Our target is the sulfur carrier subunit of molybdopterin synthase, a small protein that delivers sulfur during the making of the molybdenum cofactor. The site is a face of strands, bearing a mix of oily and charged side chains, together with the surrounding loops and the beginning of the tail.

Here is the target's sequence: MTTIRVVLPAPLRTMVGLEREVDVTVQGEVTQRAVLDVLEREYPALLGTIRGRADGRRRAFIRFFACEEDLSHEDPDAPLPEAVVAGREPYIVLGAMAGG

And here is our starting design, an 89-residue helical minibinder: DDELVKQLASFLLNLAEVSPYIDPVKQAGRVFMSEEFKPLLSDEVLKSLTKWAKNIKDKDKREIVLQMLKFIVKLGGFPNVDVDAIAAQ

This is the structural model for those sequences.
């Protein structure tokens, strides 16, 4: 089991009652998909805000960052950077929440 | 477009908020010059964002956002958008 520090945009933090970071525990391989799957399972109010409900694809104006790198166009099943897996750096979700 | 400006403004605020983890000005440049964001930029959009940014209540966030906009204007080649002049109005 691996605990990942996740940073959410302020509107999403407010929606789920979190302050700055949320801890997400992943079993097995630590990937962007695995982190987001756990996050959405633990916080169902987030469904559809980060990824589309029907296609599971990253929504417009959502970006994923870690370790000063934009991971938004990386393979969602590729392993996350070691620093993220070790808990030294967070996985960061950025985005605009206007419109829909 | 008001909706586009609101979405980009929200994104800029998010970038300013993660400054402890990343360099928000550097990453604003990378993101806004990407294929997804760059086509959304125009003189009108950037001027609207600047008019909005000068009125951000939090002084530290306002400065970071204005610096992001200046960098975007420089990288994107928008010579008719003077962020400092608009912010001074």
């Amino acid at each position: 089991m691996t605990t990942i520090r996740v940073v959410l945009p302020a509107p999403l933090r407010t929606m789920v009652g979190l302050e700055r970071e949320v801890d997400v525990t992943v079993q097995g391989e630590v990937t962007q998909r695995a982190v987001l799957d756990v996050l959405e399972r633990e916080y169902p109010a987030l469904l559809g805000t980060i990824r589309g409900r029907a296609d599971g694809r990253r929504r417009a104006f959502i970006r994923f960052f870690a370790c000063e790198e934009d991971l938004s166009h990386e393979d969602p099943d590729a392993p996350l950077p070691e620093a993220v897996v070790a808990g030294r750096e967070p996985y960061i979700v950025l985005g605009a929440m206007a419109g829909g | 477009d008001d909706e586009l400006v609101k979405q980009l403004a929200s994104f800029l605020l998010n970038l300013a908020e993660v400054s402890p983890y990343i360099d928000p000005v550097k990453q604003a440049g990378r993101v806004f010059m990407s294929e997804e964001f760059k086509p959304l930029l125009s003189d009108e959009v950037l001027k609207s964002l600047t008019k909005w940014a000068k009125n951000i209540k939090d002084k530290d966030k306002r400065e970071i956002v204005l610096q992001m906009l200046k960098f975007i204007v420089k990288l994107g080649g928008f010579p008719n958008v003077d962020v400092d002049a608009i912010a001074a109005q």

All the structures are models, and every effect on binding is an estimate that no experiment has checked. Each variant is built on and compared with the best design so far, which we'll call the template. Replacements are always in the binder.

We begin with L4F and F37Y. L4, in the first helix, grazes the target's F61, while F37, in a loop, rests against its F61 and R63. This variant is a poorer predicted binder. F4 finds no lasting contact, and Y37 hydrogen-bonds to the backbone of F61 but leaves R63. The binder's F11 also comes off F61, so the new bond may not repay the disturbed packing.

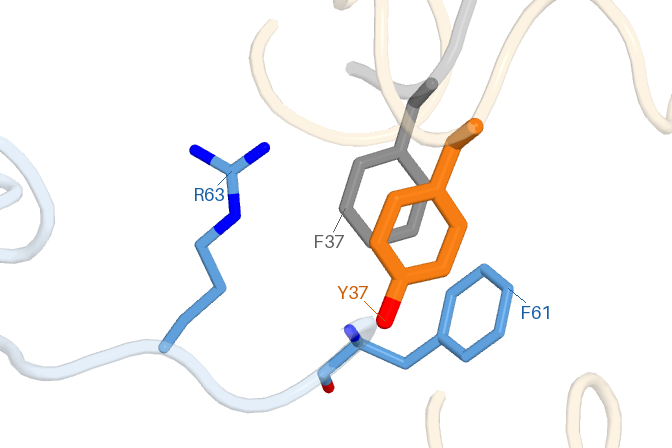
F37Y beside the target's F61 and R63, with the old side chain gray, the new one orange and target residues blue, as in the other close-ups. These views use one predicted model apiece and draw its polar contacts as dashes; only those that persist from model to model count as bonds in the text.

Next come I22K, R30Y, V31D and F37I. Loop residue I22 lies against the target's E68; in the second helix, R30 bonds to that glutamate's backbone and V31 touches the target's F65; F37 we have met. The result is a far poorer predicted binder, with no reliable placement on the target. Putting aspartate against an aromatic ring is one plausible cost among several.

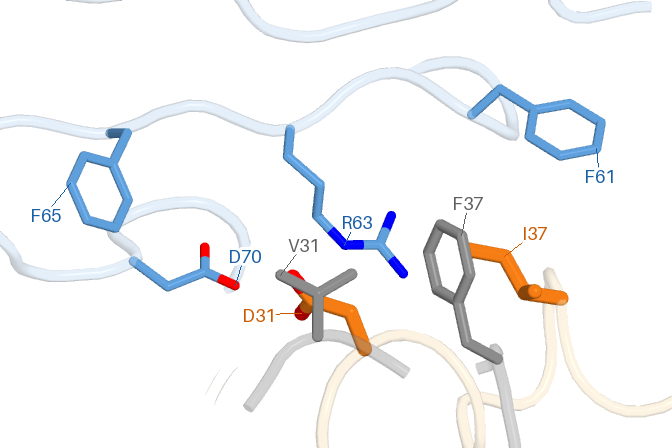
V31D and F37I with the target's F61, R63, F65 and D70.

Now take E17L and R30E. E17, in the first helix, only brushes the target's A10 and R13, and R30 has its backbone bond to E68. Together they give a poorer predicted binder. L17 makes a backbone hydrogen bond with the target's R20, but E30 holds nothing, and the binder's N14, L15 and D23 each lose a contact. A negative charge may be unwelcome near the target's acidic E68 and D70.

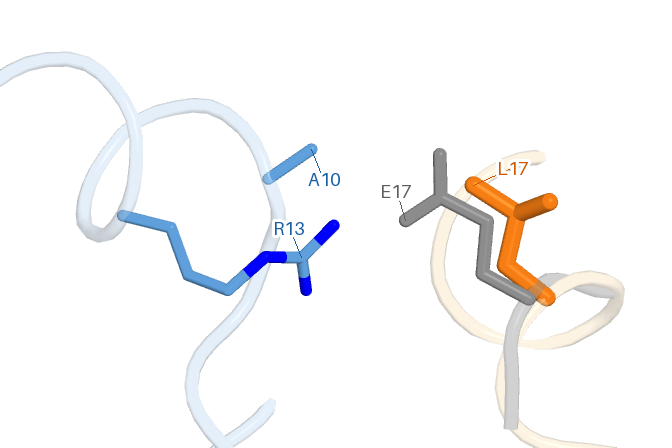
E17L near the target's A10 and R13.

Another variant combines E3G, S10K, V18I and I22R. Along the first helix, E3 skims the target's tail, S10 meets its A96 and V18 its L94; I22 sits on its E68. We get a far poorer predicted binder that has no dependable pose. Larger side chains could crowd the interface, though we can't single one out.

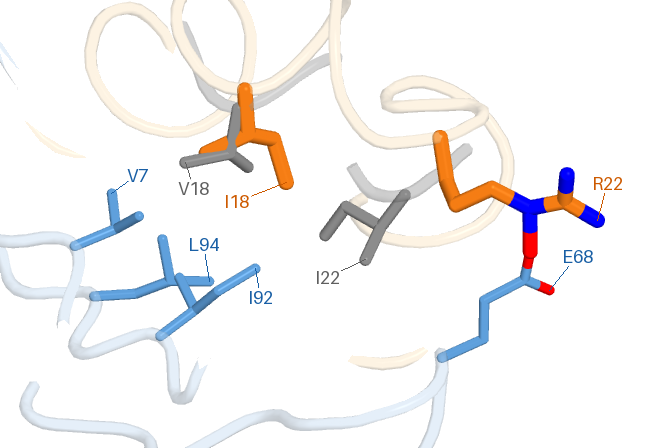
I22R and V18I among the target's V7, E68, I92 and L94.

What about F11H with I22Y? F11 reaches from the first helix into the middle of the site, touching the target's F61, R63, L94 and G95, while I22 contacts E68. Again the variant is a far poorer predicted binder, and its position is uncertain. Histidine is smaller and more polar than phenylalanine and probably suits this hollow less well, although the tyrosine may share the blame.

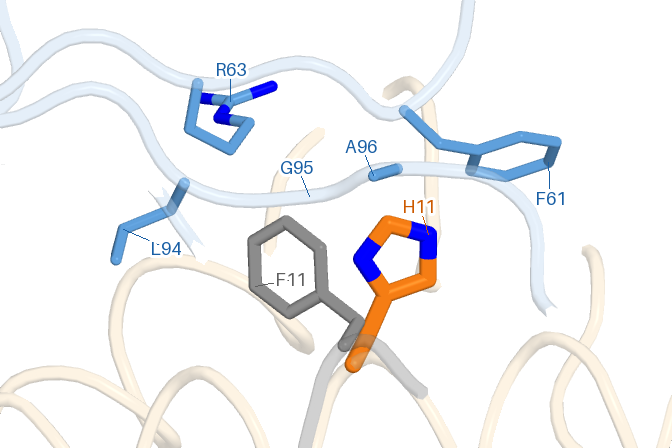
F11H amid the target's F61, R63, L94, G95 and A96.

F11V changes that same central ring, this time alongside Q27W. Q27, in the second helix, leans on the target's F65 and hydrogen-bonds to both backbone and side chain of E68. This pair makes a poorer predicted binder. V11 reaches only the target's G95 and A96. W27 spreads over F65 and E68 through D70 but forms no hydrogen bonds, and the binder's I22 and D23 let go of E68. Broad contact apparently cannot make up for what is lost.

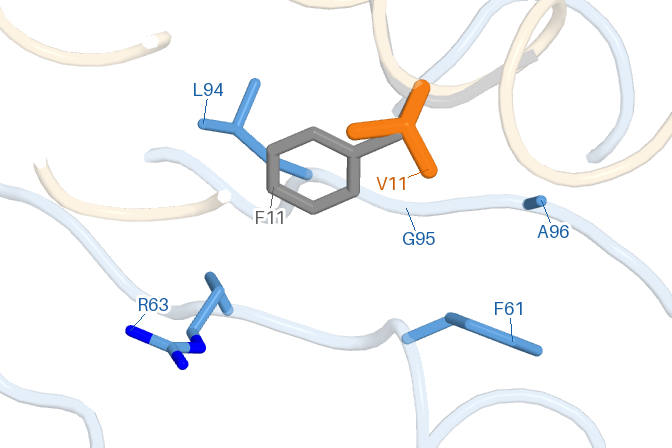
F11V with the target's F61, R63, L94, G95 and A96.

We turn to two loop positions, with D23N and L40H. The backbone of D23 bonds to the target's E68, and L40 lies on its F61. Here we have a better predicted binder, and it becomes the template. Both contacts survive, and the binder's E17 gains a backbone bond to the target's R20, though that also appeared in an unsuccessful variant. Removing a negative charge beside E68 may ease repulsion, or histidine may sit well against the F61 ring.

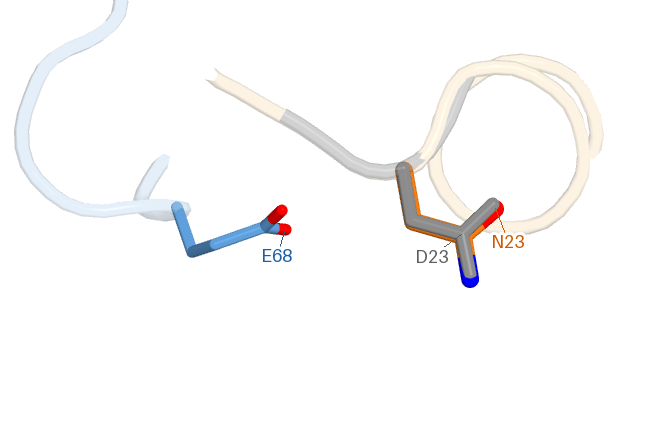
D23N next to the target's E68.

On this template we try L15Q and F37L. L15, in the first helix, contacts the target's L94, and F37 still spans F61 and R63. A far poorer predicted binder results, without a trustworthy pose. One replacement puts a polar group against a leucine and the other removes a ring, and either could loosen the hydrophobic contact.

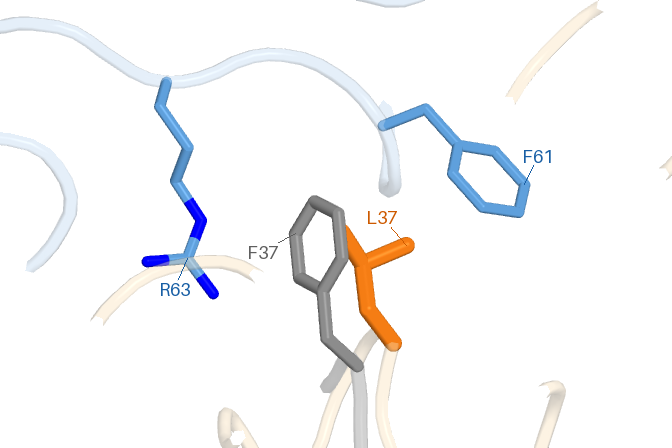
F37L beside the target's F61 and R63.

Consider Q7M with E36I. Q7, in the first helix, touches the target's F61 and A96. Loop residue E36 forms salt bridges with its R58 and R63, lies against F61 and bonds to that residue's backbone. This is a far poorer predicted binder. M7 keeps the old contacts, but I36 retains only the packing on F61, and the binder's F37 slips off R63. Losing the acid that paired with the arginines is the likeliest cause, despite a new salt bridge from the binder's E17 to the target's R13.

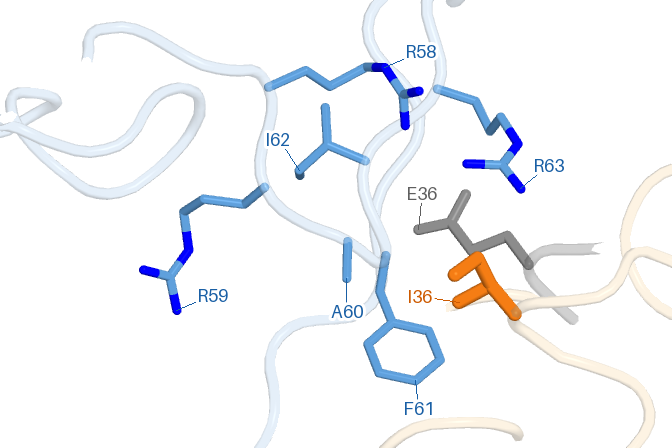
E36I against the target's stretch from R58 to R63.

Then we have N14I and R30H. From the first helix, N14 hydrogen-bonds to the backbone of the target's G95; R30 now hardly reaches E68. The variant comes out a far poorer predicted binder. Yet I14 nestles against the target's P9, L94 and G95, and H30 bonds to its D70. Isoleucine's side chain cannot hydrogen-bond, so leaving the G95 backbone without its partner may outweigh those gains.

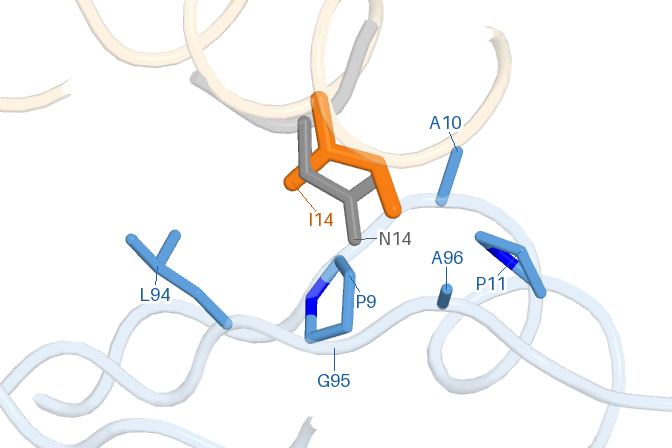
N14I near the target's P9, L94 and G95.

F11Y and Q27N alter the central ring, on the target's F61, R63, L94 and G95, and the glutamine that grips F65 and E68. They yield a far poorer predicted binder. Y11 keeps the same neighbors, while the shorter N27 loses the bond to the E68 backbone, and the binder's Q7 leaves F61. Lost reach and a partly buried hydroxyl may both matter, but the contacts hardly explain so large a drop.

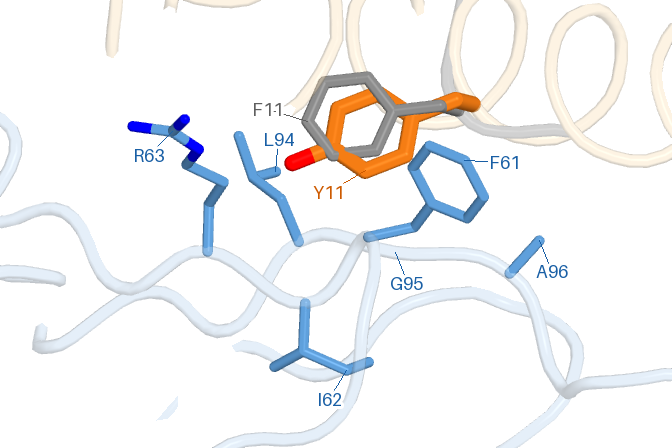
F11Y surrounded by the target's F61, R63, L94 and G95.

Now for V31L and H40L, where V31 touches the target's F65 and H40 its F61. The template gives way to no successor here: this is a poorer predicted binder. L31 adds contact with the target's R63 and L40 stays on F61, but the binder's E36 loses its bond to the F61 backbone. Perhaps histidine helps position that loop, or leucine at 31 crowds it.

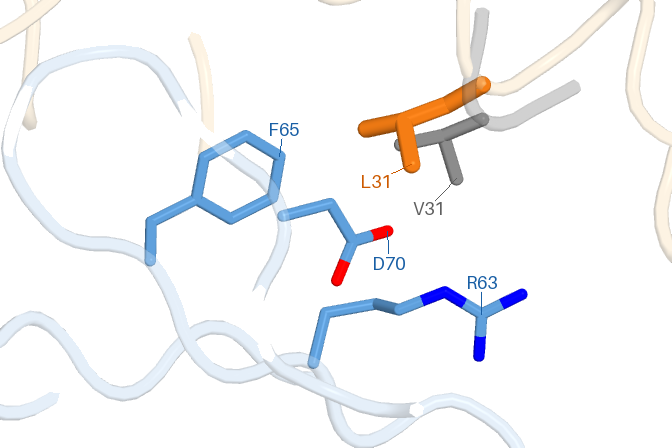
V31L with the target's R63, F65 and D70.

Suppose we bring in large aromatics: Q7W, F11Y, R30Y and H40W. Q7, F11 and H40 all border the target's F61, with Q7 also on A96, and R30 is at the fringe of E68. That makes a far poorer predicted binder. The tryptophans keep the existing contacts and Y30 finds none. Y11 trades packing on F61 and R63 for a bond to the F61 backbone and contact with A96. There may be too much bulk around F61.

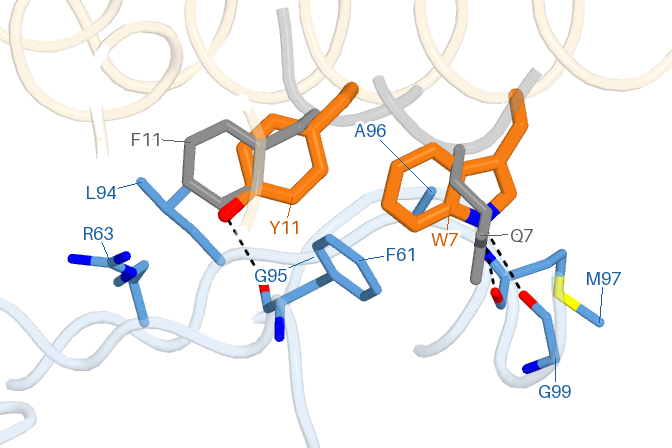
F11Y and Q7W near the target's F61, R63, L94, G95 and A96.

The next set is E17R, I22V, Q27E and F37Y. E17 has its backbone bond to the target's R20, I22 and Q27 engage E68, and F37 covers F61 and R63. Once more we see a far poorer predicted binder, which cannot be placed with confidence. Glutamate at 27 would face the target's own glutamate, a likely repulsion, though the other changes could contribute.

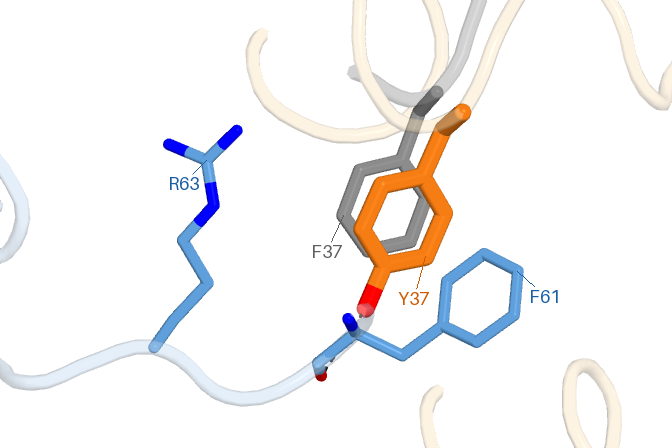
F37Y alongside the target's F61 and R63.

With P20A, in the loop after the first helix, and K47R, in the third helix, we change residues that have no persistent contact with the target. The variant is a better predicted binder and takes over as template. Neither new residue engages the target, so contacts offer no explanation. Removing proline might let the loop carrying the binder's Y21 and I22 settle more comfortably.

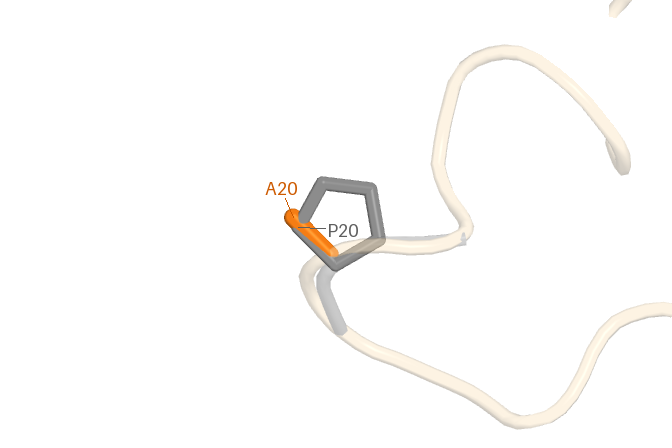
P20A, with no target residue near enough to be drawn.

We follow with L4I, A9G and L15M in the first helix and L49I in the third. L4 grazes the target's F61 and L15 rests on its L94, while A9 and L49 make no regular contact. This gives a better predicted binder, and we carry all four forward. I4 and the binder's L8 now press on F61, and Q27 lies closer against E68, although M15 only skims L94. The first helix may seat better, but no single replacement can claim the credit.

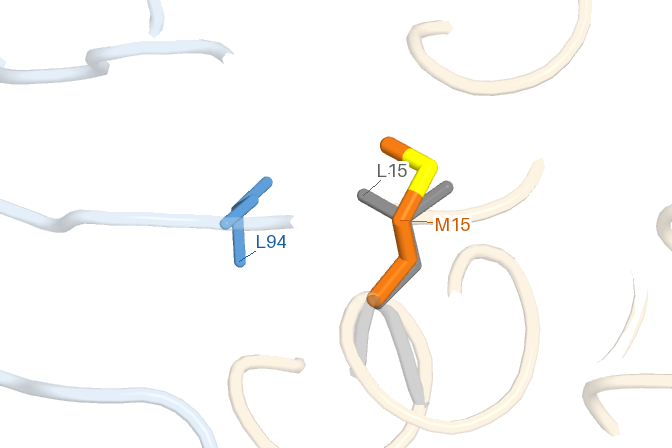
L15M beside the target's L94.

Now K6M and Y21M. K6, in the first helix, just brushes the target's M97. Loop residue Y21 covers the target's V7, P90 and I92 and hydrogen-bonds to its E21. As a predicted binder this one is about level with the template, which we keep. M6 makes no lasting contact, and the binder's S10 leaves M97. M21 covers the same patch without the hydrogen bond, suggesting that hydrophobic cover matters more there than the hydroxyl.

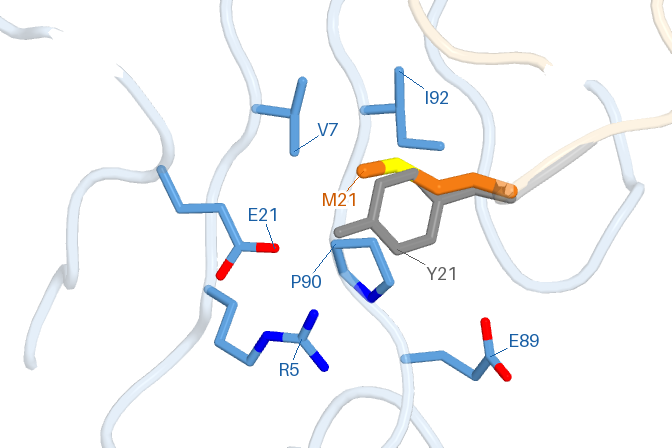
Y21M among the target's V7, E21, P90 and I92.

So the best design is that template, carrying L4I, A9G, L15M, P20A, D23N, L40H, K47R and L49I. It is a far better predicted binder than the start, with a confidently modeled interface.

Its sequence is: DDEIVKQLGSFLLNMAEVSAYINPVKQAGRVFMSEEFKPHLSDEVLRSITKWAKNIKDKDKREIVLQMLKFIVKLGGFPNVDVDAIAAQ

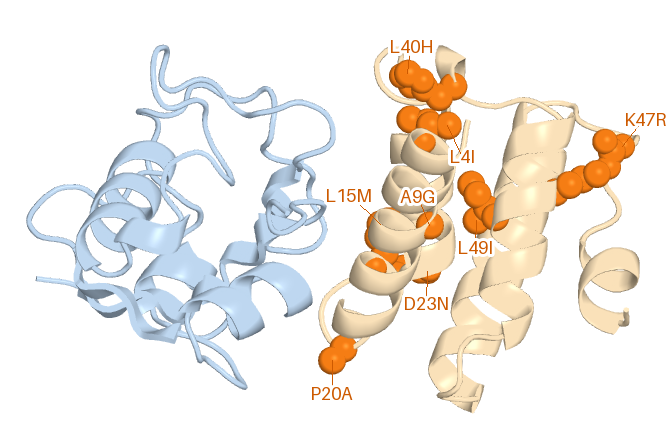
The final complex, with the target pale blue, the binder pale orange and side chains that differ from the start as orange spheres.

What does this target want? Bearing in mind that replacements always came in groups, the predictions favor phenylalanine at binder positions 11 and 37, flanking the target's R63, with I4, Q7, L8, F37 and H40 gathered around its F61. They favor nonpolar side chains at 15 and 18 near its L94, at 21 over its V7, P90 and I92, and a compact valine at 31 on its F65.

The favored polar partners are specific: E36 for the target's R58 and R63, N14 for its G95 backbone, and Q27 and the backbone of N23 for its E68, with I22 packed alongside. The models discourage extra acids near E68, polar groups on the oily patches, large aromatics crowded around F61, and trading those polar anchors for more hydrophobic contact. The predicted gains come from modest changes around the rim that leave the central residues in place.